# Mutating a minibinder against a RiboL-PSP-HEPN protein

The target was a RiboL-PSP-HEPN domain-containing protein, or possibly one domain of it. Its binding site was a mostly helical surface, with aromatic and aliphatic side chains bordered by loops and charged residues.

Target sequence: MSYRRSRARREFELQLGQTRAELTQLYPPAARLPGFGGSRLLAAYYVFAFAQMEVFVKTVVEDALQAVQTAAPPLDSLPDLMVGYLIHRGDEVGAEYRRFATSEDEAALLGKVGGVARKVVAWHAGGLAIQLDPSAFLDKKKYPSPRNMPQLFRRLGVRNLWAVASAAGRFNAELTLTSLNDLRTAIAHDGHVPPGFGKRDFRDRLDQMQEFVAAVDRCIADHFCSAAMTRLAWNRAMA

The starting design was a 72-residue minibinder with two helices joined by a loop.

Starting sequence: NEDEERIAYLRTVVRVLRKLLRALRRLIKRVQDMNGDDNDEAKNDIVRRLKKAARTVIEFIKEAKAEIKRLQ

Predicted structure:
């Protein structure tokens, strides 16, 4: 069974395809962007395309967690970092509590830790699965960003996102994302595309977004299919 | 003539920007309807940025309409 695009990737590529078709109709390949209107039109389309990448990151993580939840794999087939993150999250309230707690609060903390331990044992025995809530993995930070993406993917068990994604895509994924973010920041600041930025440059940026999304999508699919899920079960969940 | 061609081009720009504005509004609704409660900060942050983008597109439409009026 081979890699298949996630639902999130298919939606992203559909949206980019619509943008490409619209720009081709408006600006045939030989046409230059006419002045004021063209510059702002490209800026608007770029912001929209970048927003589709933001939505992609949220939806691919949600879809992946739902796929894993549904498959209910044995605990020892989940990535160690992911298991550690799930247990650590359960203990975060306890850590804050220890700073301010009395001996009576210690009993409540120990009871909570014991409760988490019993859930883990039940999951290993095939009884109770830990709830994989997307809001626990996706925090308020901006995604995608060169800094925040590796942190998110470590929570999913991917130790070195940029190495894995760059190998999968055969390009430097971190530098590509940095360049895409820098342009989005410049457009937000200036209200238009940089001087000399034309339709060809814009198409190149859409190609880079598509390459980045493809690399991330393959990374998360291969990651969970390496042990937690069969490729068949993953592909069915992504259908 | 030249002014007539420029006006026709700007009318096309306004039409395309209005289409994009509708697409932005659909995307905002799609994100708002995603799984998660009202306290999903990642969802709310995306919505905030998309609403800014929509306001920017509205300003672009206003600028294009003002230029059409100036040329008439």
């Amino acid at each position: 069974m081979s890699y298949r695009r996630s639902r999130a990737r298919r939606e992203f590529e559909l949206q980019l395809g619509q943008t490409r078709a619209e720009l081709t109709q408006l600006y045939p390949p030989a046409a230059r962007l006419p002045g004021f209107g063209g510059s702002r039109l490209l800026a608007a389309y770029y912001v929209f395309a970048f927003a589709q990448m933001e939505v992609f990151v949220k939806t691919v993580v949600e879809d992946a967690l739902q796929a894993v939840q549904t498959a209910a794999p044995p605990l020892d087939s989940l990535p160690d970092l992911m298991v550690g993150y799930l247990i650590h999250r359960g203990d975060e309230v306890g850590a804050e509590y220890r700073r301010f707690a009395t001996s009576e609060d210690e009993a409540a903390l120990l009871g909570k830790v014991g409760g988490v331990a019993r859930k883990v044992v039940a999951w290993h025995a095939g009884g109770l699965a830990i709830q994989l809530d997307p809001s626990a993995f996706l925090d308020k930070k901006k995604y995608p960003s060169p800094r925040n993406m590796p942190q998110l993917f470590r929570r999913l068990g991917v130790r070195n996102l940029w190495a894995v994604a760059s190998a999968a895509g055969r390009f430097n994924a971190e530098l590509t994302l940095t360049s895409l973010n820098d342009l989005r920041t410049a457009i937000a600041h200036d209200g238009h595309v940089p001087p000399g930025f034309g339709k060809r440059d814009f198409r190149d940026r859409l190609d880079q977004m598509q390459e980045f999304v493809a690399a991330v999508d393959r990374c998360i699919a291969d990651h969970f299919c390496s042990a937690a899920m069969t490729r068949l079960a993953w592909n069915r969940a992504m259908a | 003539n030249e002014d007539e061609e420029r006006i026709a081009y700007l009318r096309t720009v306004v039409r395309v920007l209005r289409k994009l504005l509708r697409a932005l509004r659909r995307l905002i609704k799609r994100v708002q309807d995603m799984n998660g409660d009202d306290n999903d900060e990642a969802k709310n942050d995306i919505v905030r940025r998309l609403k800014k983008a929509a306001r920017t597109v509205i300003e672009f439409i206003k600028e294009a309409k003002a230029e059409i009026k100036r040329l008439q």

Every structure and binding outcome here came from prediction, and nothing was measured.

## 1. Val57Met

Val57, in the binder's second helix, only grazed target Ala44. The mutant ranked far better than the start and became the running best. Methionine rested against Ala44, probably because it reached farther toward that small residue. It also generally suits a helix better than beta-branched valine does.

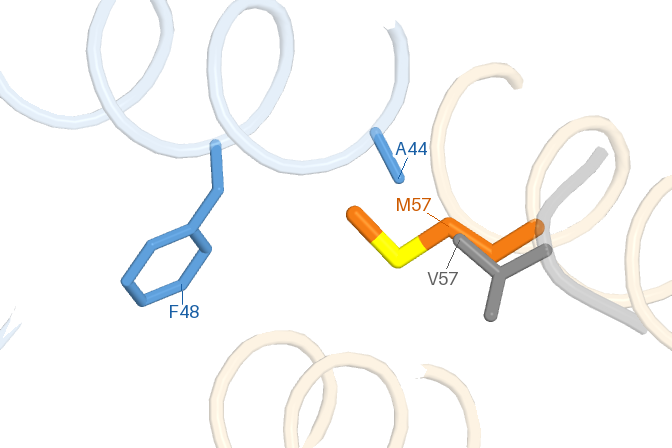
Val57Met near target Ala44 and Phe48, with the old side chain gray, the new one orange and target residues blue. In every panel, a dashed line is a polar contact in that particular model; a bond that most other predictions lack is treated as absent in the text.

## 2. Val16Ile

In the first helix, Val16 lay against target Leu26, Leu41 and Tyr45. Predicted binding was essentially unchanged, so valine stayed. Isoleucine kept Leu41 and Tyr45 but lost Leu26, and its extra carbon apparently added little.

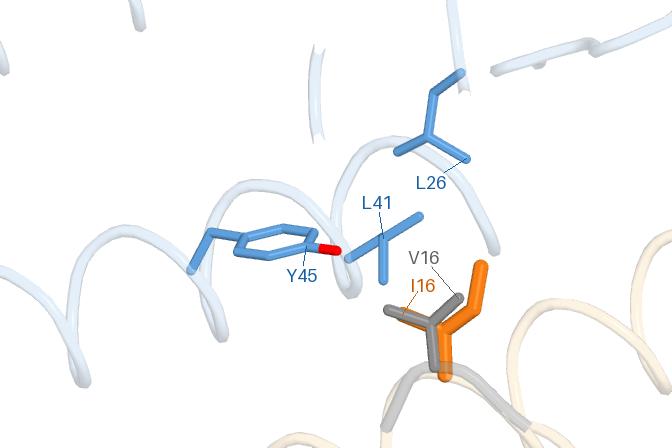
Val16Ile beside target Leu26, Leu41 and Tyr45.

## 3. Val16Ile/Lys19Arg/Leu20Phe

Along the first helix, Val16 touched target Leu26, Leu41 and Tyr45, Lys19 formed a salt bridge with target Glu22, and Leu20 sat against target Ala44, Tyr45 and Phe48. This mutant scored far below the running best and was dropped. It could not be placed reliably on the target. Since Val16Ile alone had been harmless, suspicion fell on the other two mutations.

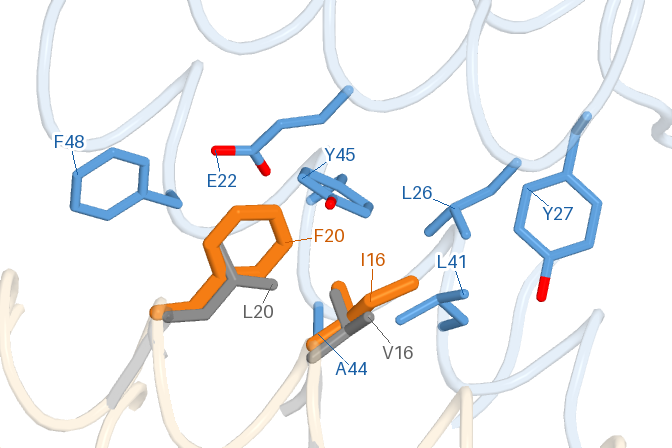
Leu20Phe and Val16Ile laid onto the earlier pose, near target Leu26, Leu41, Ala44, Tyr45 and Phe48.

## 4. Leu20Phe

Here only Leu20 changed, at its place against target Ala44, Tyr45 and Phe48. Predicted binding was far weaker, and leucine was retained. Again no dependable binding arrangement emerged. The rigid ring may have been too bulky for this patch as the binder then sat, which could also account for the previous result.

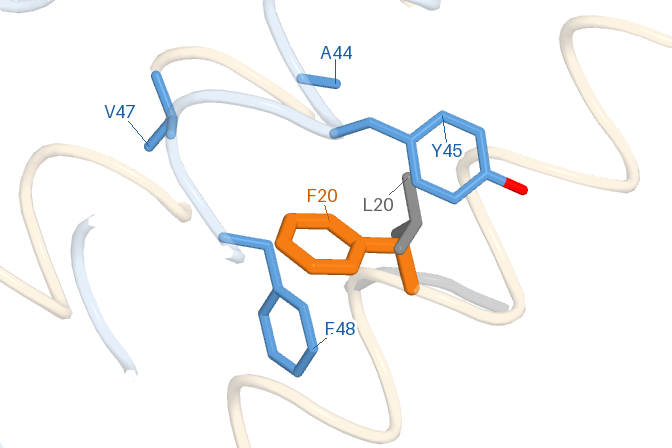
Leu20Phe laid onto the earlier pose, with target Ala44, Tyr45, Val47 and Phe48.

## 5. Tyr9Arg/Asn35Leu/Lys43Arg

Tyr9, in the first helix, touched target Tyr27, Pro34 and Gly37 and hydrogen-bonded to Tyr27 and the Gly38 backbone. The binder's loop residue Asn35 had no lasting target contact, and Lys43, in its second helix, brushed target Lys58. The mutant ranked worse and was set aside. Arg9 kept only Pro34, while Leu35 and Arg43 made no consistent contact. Losing the tyrosine's ring and hydrogen bonds was a plausible cause, though that mutation was never tried alone.

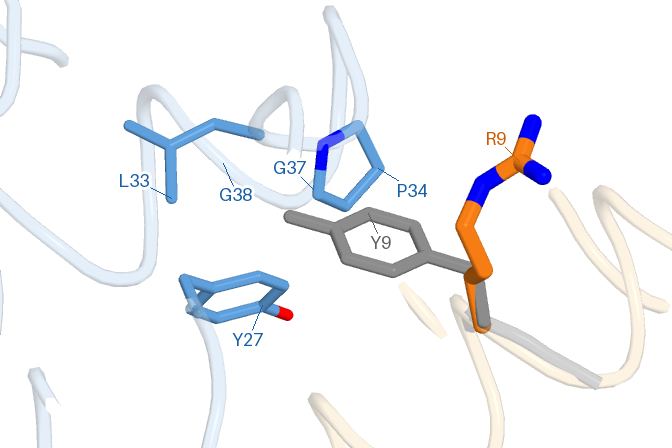
Tyr9Arg with target Tyr27, Leu33, Pro34, Gly37 and Gly38.

## 6. Val13Pro/Lys19Arg/Leu20Asp

In the first helix, Val13 met target Gly37, Lys19 paired with target Glu22, and Leu20 covered target Ala44, Tyr45 and Phe48. The predicted effect was strongly negative, leaving the running best in place. No trustworthy complex was obtained. Proline can break a helix, and burying aspartate against a hydrophobic surface is costly, so either could have contributed.

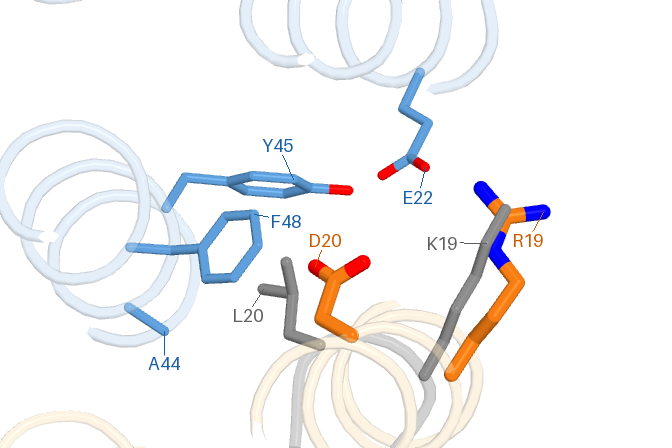
Leu20Asp and Lys19Arg laid onto the earlier pose, with target Glu22, Ala44, Tyr45 and Phe48.

## 7. Leu24Phe/Arg49Gln/Ala53Gly

Leu24, in the first helix, touched target Phe48. In the second, Arg49 formed a salt bridge with target Glu54 and leaned on target Lys142, while Ala53 skimmed target Val47. The mutant scored below the running best and was not kept. Phe24 reached both Val47 and Phe48, but Gln49 only grazed target Arg184, and Gly53 had no stable contact. The lost salt bridge and glycine's tendency to loosen helices may have outweighed the added packing.

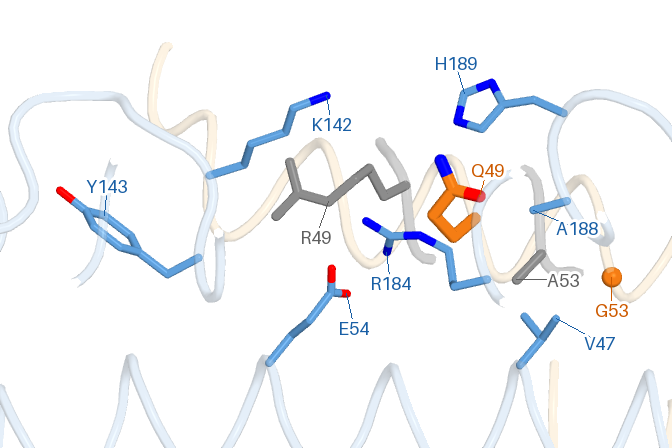
Arg49Gln and Ala53Gly near target Val47, Glu54, Lys142 and Arg184.

## 8. Lys43Leu

Lys43, early in the second helix, made only glancing contact with target Lys58. Leucine was predicted to be very harmful and was discarded. It did settle against Lys58, but binder Met34 lost its own contact there, and binder Tyr9 lost its hydrogen bond to the target's Gly38 backbone. Those losses hinted at a wider disturbance but did not fully explain so large a drop.

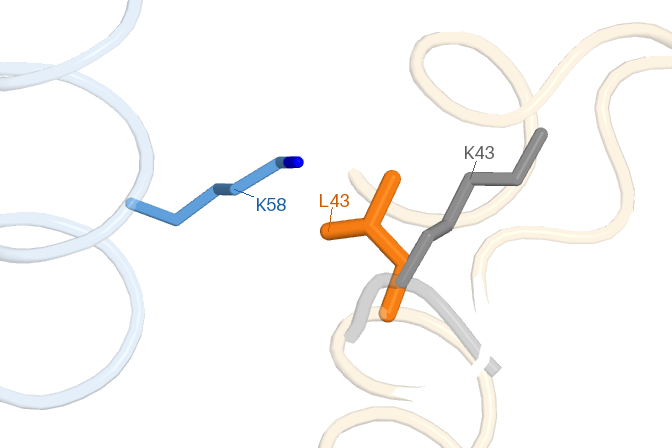
Lys43Leu beside target Lys58.

## 9. Val16Ile/Leu20Phe/Phe60Leu

Val16 touched target Leu26, Leu41 and Tyr45, and Leu20 touched target Ala44, Tyr45 and Phe48. From the second helix, Phe60 lay against target Arg40, Ala43, Ala44 and Gly191. This mutant ranked far better and became the running best, carrying all three mutations forward with Met57.

The binder shifted on the target. Ile16 now met target Glu22, Gln25 and Leu26, Phe20 occupied the patch that leucine had held, and Leu60 nestled against target Phe36, Gly37, Arg40 and Leu41. Binder Arg6 gained a hydrogen bond to the target's Gly35 backbone. Binder Tyr9 gave up target Pro34, Gly37 and Gly38, gaining packing and a backbone hydrogen bond at Leu26.

Both earlier Leu20Phe mutants had retained Phe60. Perhaps two rings crowded each other near target Ala44, and the smaller Leu60 allowed a position that suited Phe20. Phe60Leu was never tried alone, so the credit belonged to the combination.

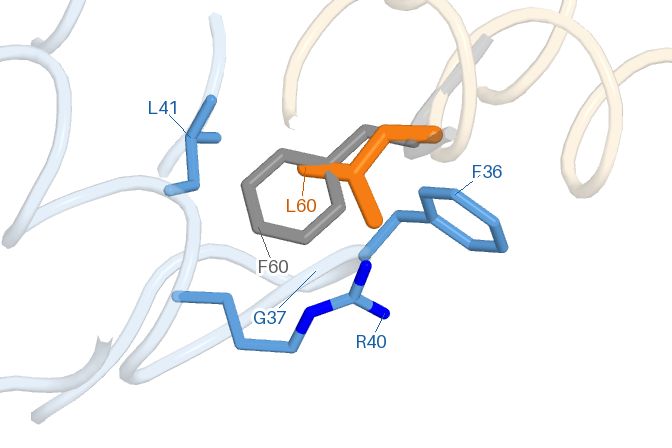
Phe60Leu with target Phe36, Gly37, Arg40 and Leu41, the old binder laid onto the new pose.

## 10. Ala42Ser

Ala42, near the start of the second helix, rested on target Lys142. The mutant scored about level with the running best, which stood. Serine kept that contact and added a hydrogen bond to target Lys58, possibly gaining little because water competes for such bonds.

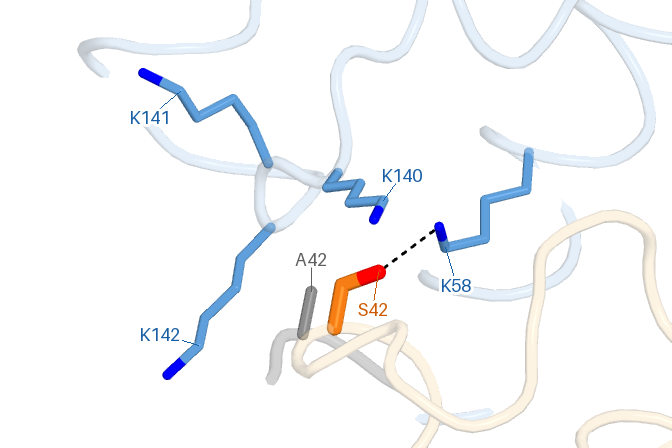
Ala42Ser with target Lys58, Lys140, Lys141 and Lys142.

## 11. Phe20Ile/Leu24Ile/Ala53Phe

Phe20 spanned target Ala44, Tyr45 and Phe48, with binder Leu24 also touching Phe48 and binder Ala53 touching Ala44. Predicted binding was weaker, and none of the mutations was kept. Ile20 reached only Tyr45, Ile24 stayed on Phe48, and Phe53 took over the old ring's partners. Binder Lys19 regained its salt bridge with target Glu22, but binder Arg6 and Tyr9 lost their hydrogen bonds to target Gly35, and binder Leu27 left target Gln52. Supplying the ring from the other helix may have seated the binder less well.

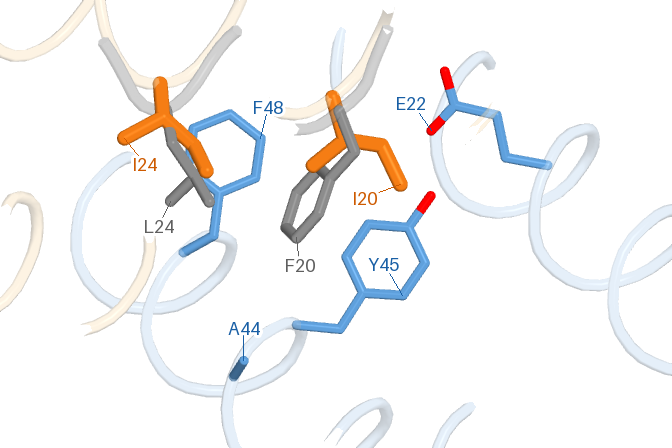
Phe20Ile and Leu24Ile with target Glu22, Ala44, Tyr45 and Phe48.

## 12. Arg18Lys

Arg18, in the first helix, had no persistent partner on the target. The swap was predicted to be harmless, and the running best was unchanged. Lysine found no partner either, as seemed reasonable for a same-charge replacement away from the interface.

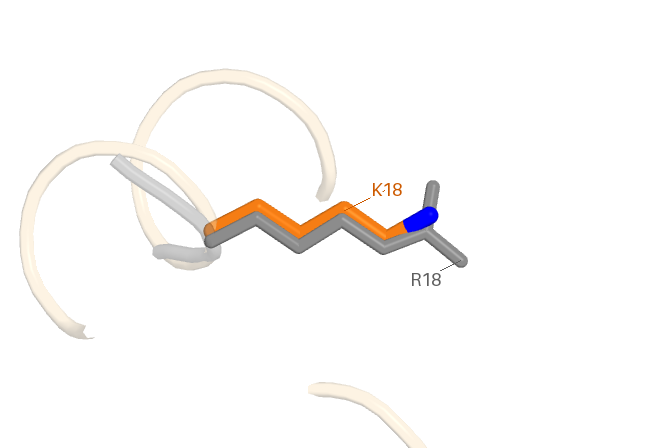
Arg18Lys, with no target residue near enough to draw.

## 13. Asp40Thr/Ala42Leu/Glu63Gly

Asp40, in the binder's loop, touched target Lys140, and Ala42 touched target Lys142. Late in the second helix, Glu63 lay against target Phe36 and formed a salt bridge with target Arg40. The mutant ranked far worse and was dropped. Its placement was too uncertain to read contacts from. Removing acids beside positive target residues, crowding position 42 or putting glycine in a helix could each have hurt.

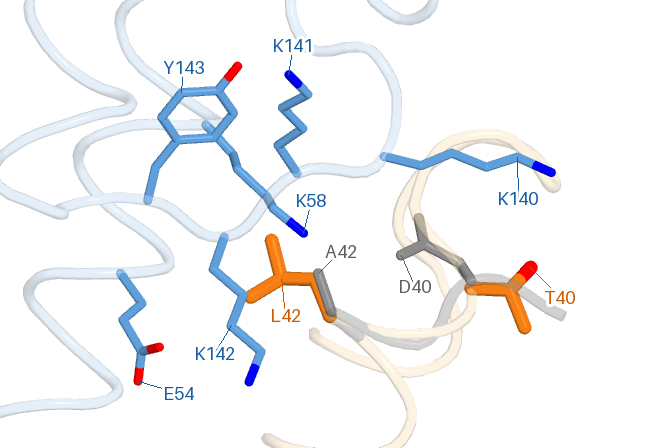
Ala42Leu and Asp40Thr laid onto the earlier pose, near target Lys58, Lys140, Lys141 and Lys142.

## 14. Met57Leu

Met57 now contacted target Leu41 and Ala44. The predicted effect was roughly neutral, so methionine stayed. Leucine touched both only lightly. Binder Arg6 and Tyr9 lost their hydrogen bonds to target Gly35, and binder Leu60 left target Gly37. Meanwhile, binder Glu5 gained a salt bridge with target Arg32, and Arg6 engaged target Leu33 and the Pro34 backbone. These changes may have balanced out, and leucine shares methionine's preference for helices.

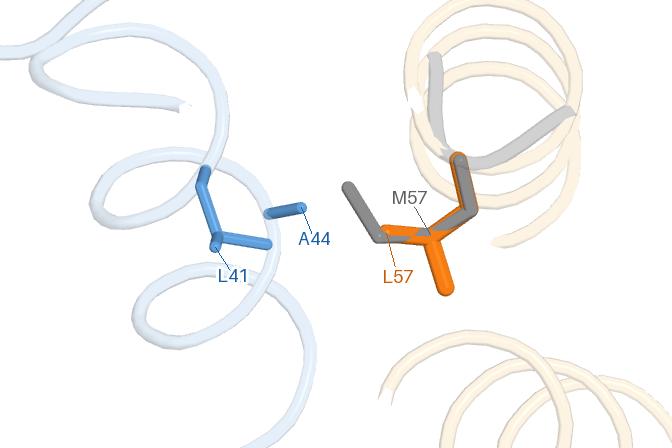
Met57Leu beside target Leu41 and Ala44.

## 15. Asp37Glu

Asp37, in the binder's loop, formed a salt bridge with target Lys140. The mutant ranked about the same and was not adopted. Glutamate preserved the bridge and added packing against Lys140, suggesting that either acid could serve.

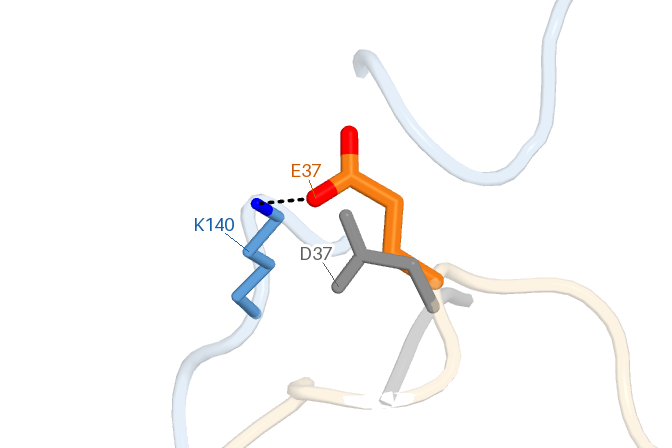
Asp37Glu beside target Lys140.

## What the target wants from a binder

The overall best was mutant 9, which carried Val16Ile/Leu20Phe/Val57Met/Phe60Leu and ranked far better than the start.

Final sequence: NEDEERIAYLRTVVRILRKFLRALRRLIKRVQDMNGDDNDEAKNDIVRRLKKAARTMIELIKEAKAEIKRLQ

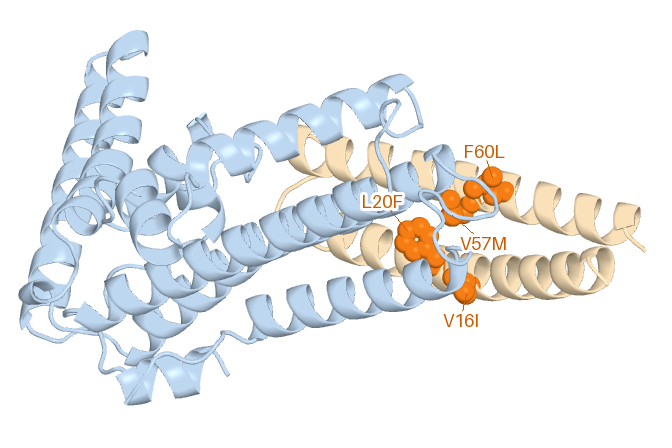
The final complex, with the target pale blue, the binder pale orange and side chains that differ from the start as orange spheres.

The predictions favored a hydrophobic center over target Leu41, Ala44, Tyr45 and Phe48. On the binder, that meant Phe20 supported by Leu17, Leu24 and Leu27, with methionine or leucine at 57. Phe20 was favored only alongside Ile16 and Leu60, which covered target Leu26 and Phe36 respectively.

Around that center, the favored design kept Tyr9 for packing and backbone hydrogen bonds, and it matched the target's charges: Arg49 faced target Glu54, an acid at 37 faced target Lys140, and Glu63 faced target Arg40.

The predictions most clearly disfavored leucine at binder position 43 and phenylalanine at both 20 and 60. With less certainty, because the mutations came in groups, they also argued against proline or glycine in the helices, a charge at 20, moving the ring from 20 to 53, and giving up Tyr9 or the salt bridges at 49 and 63.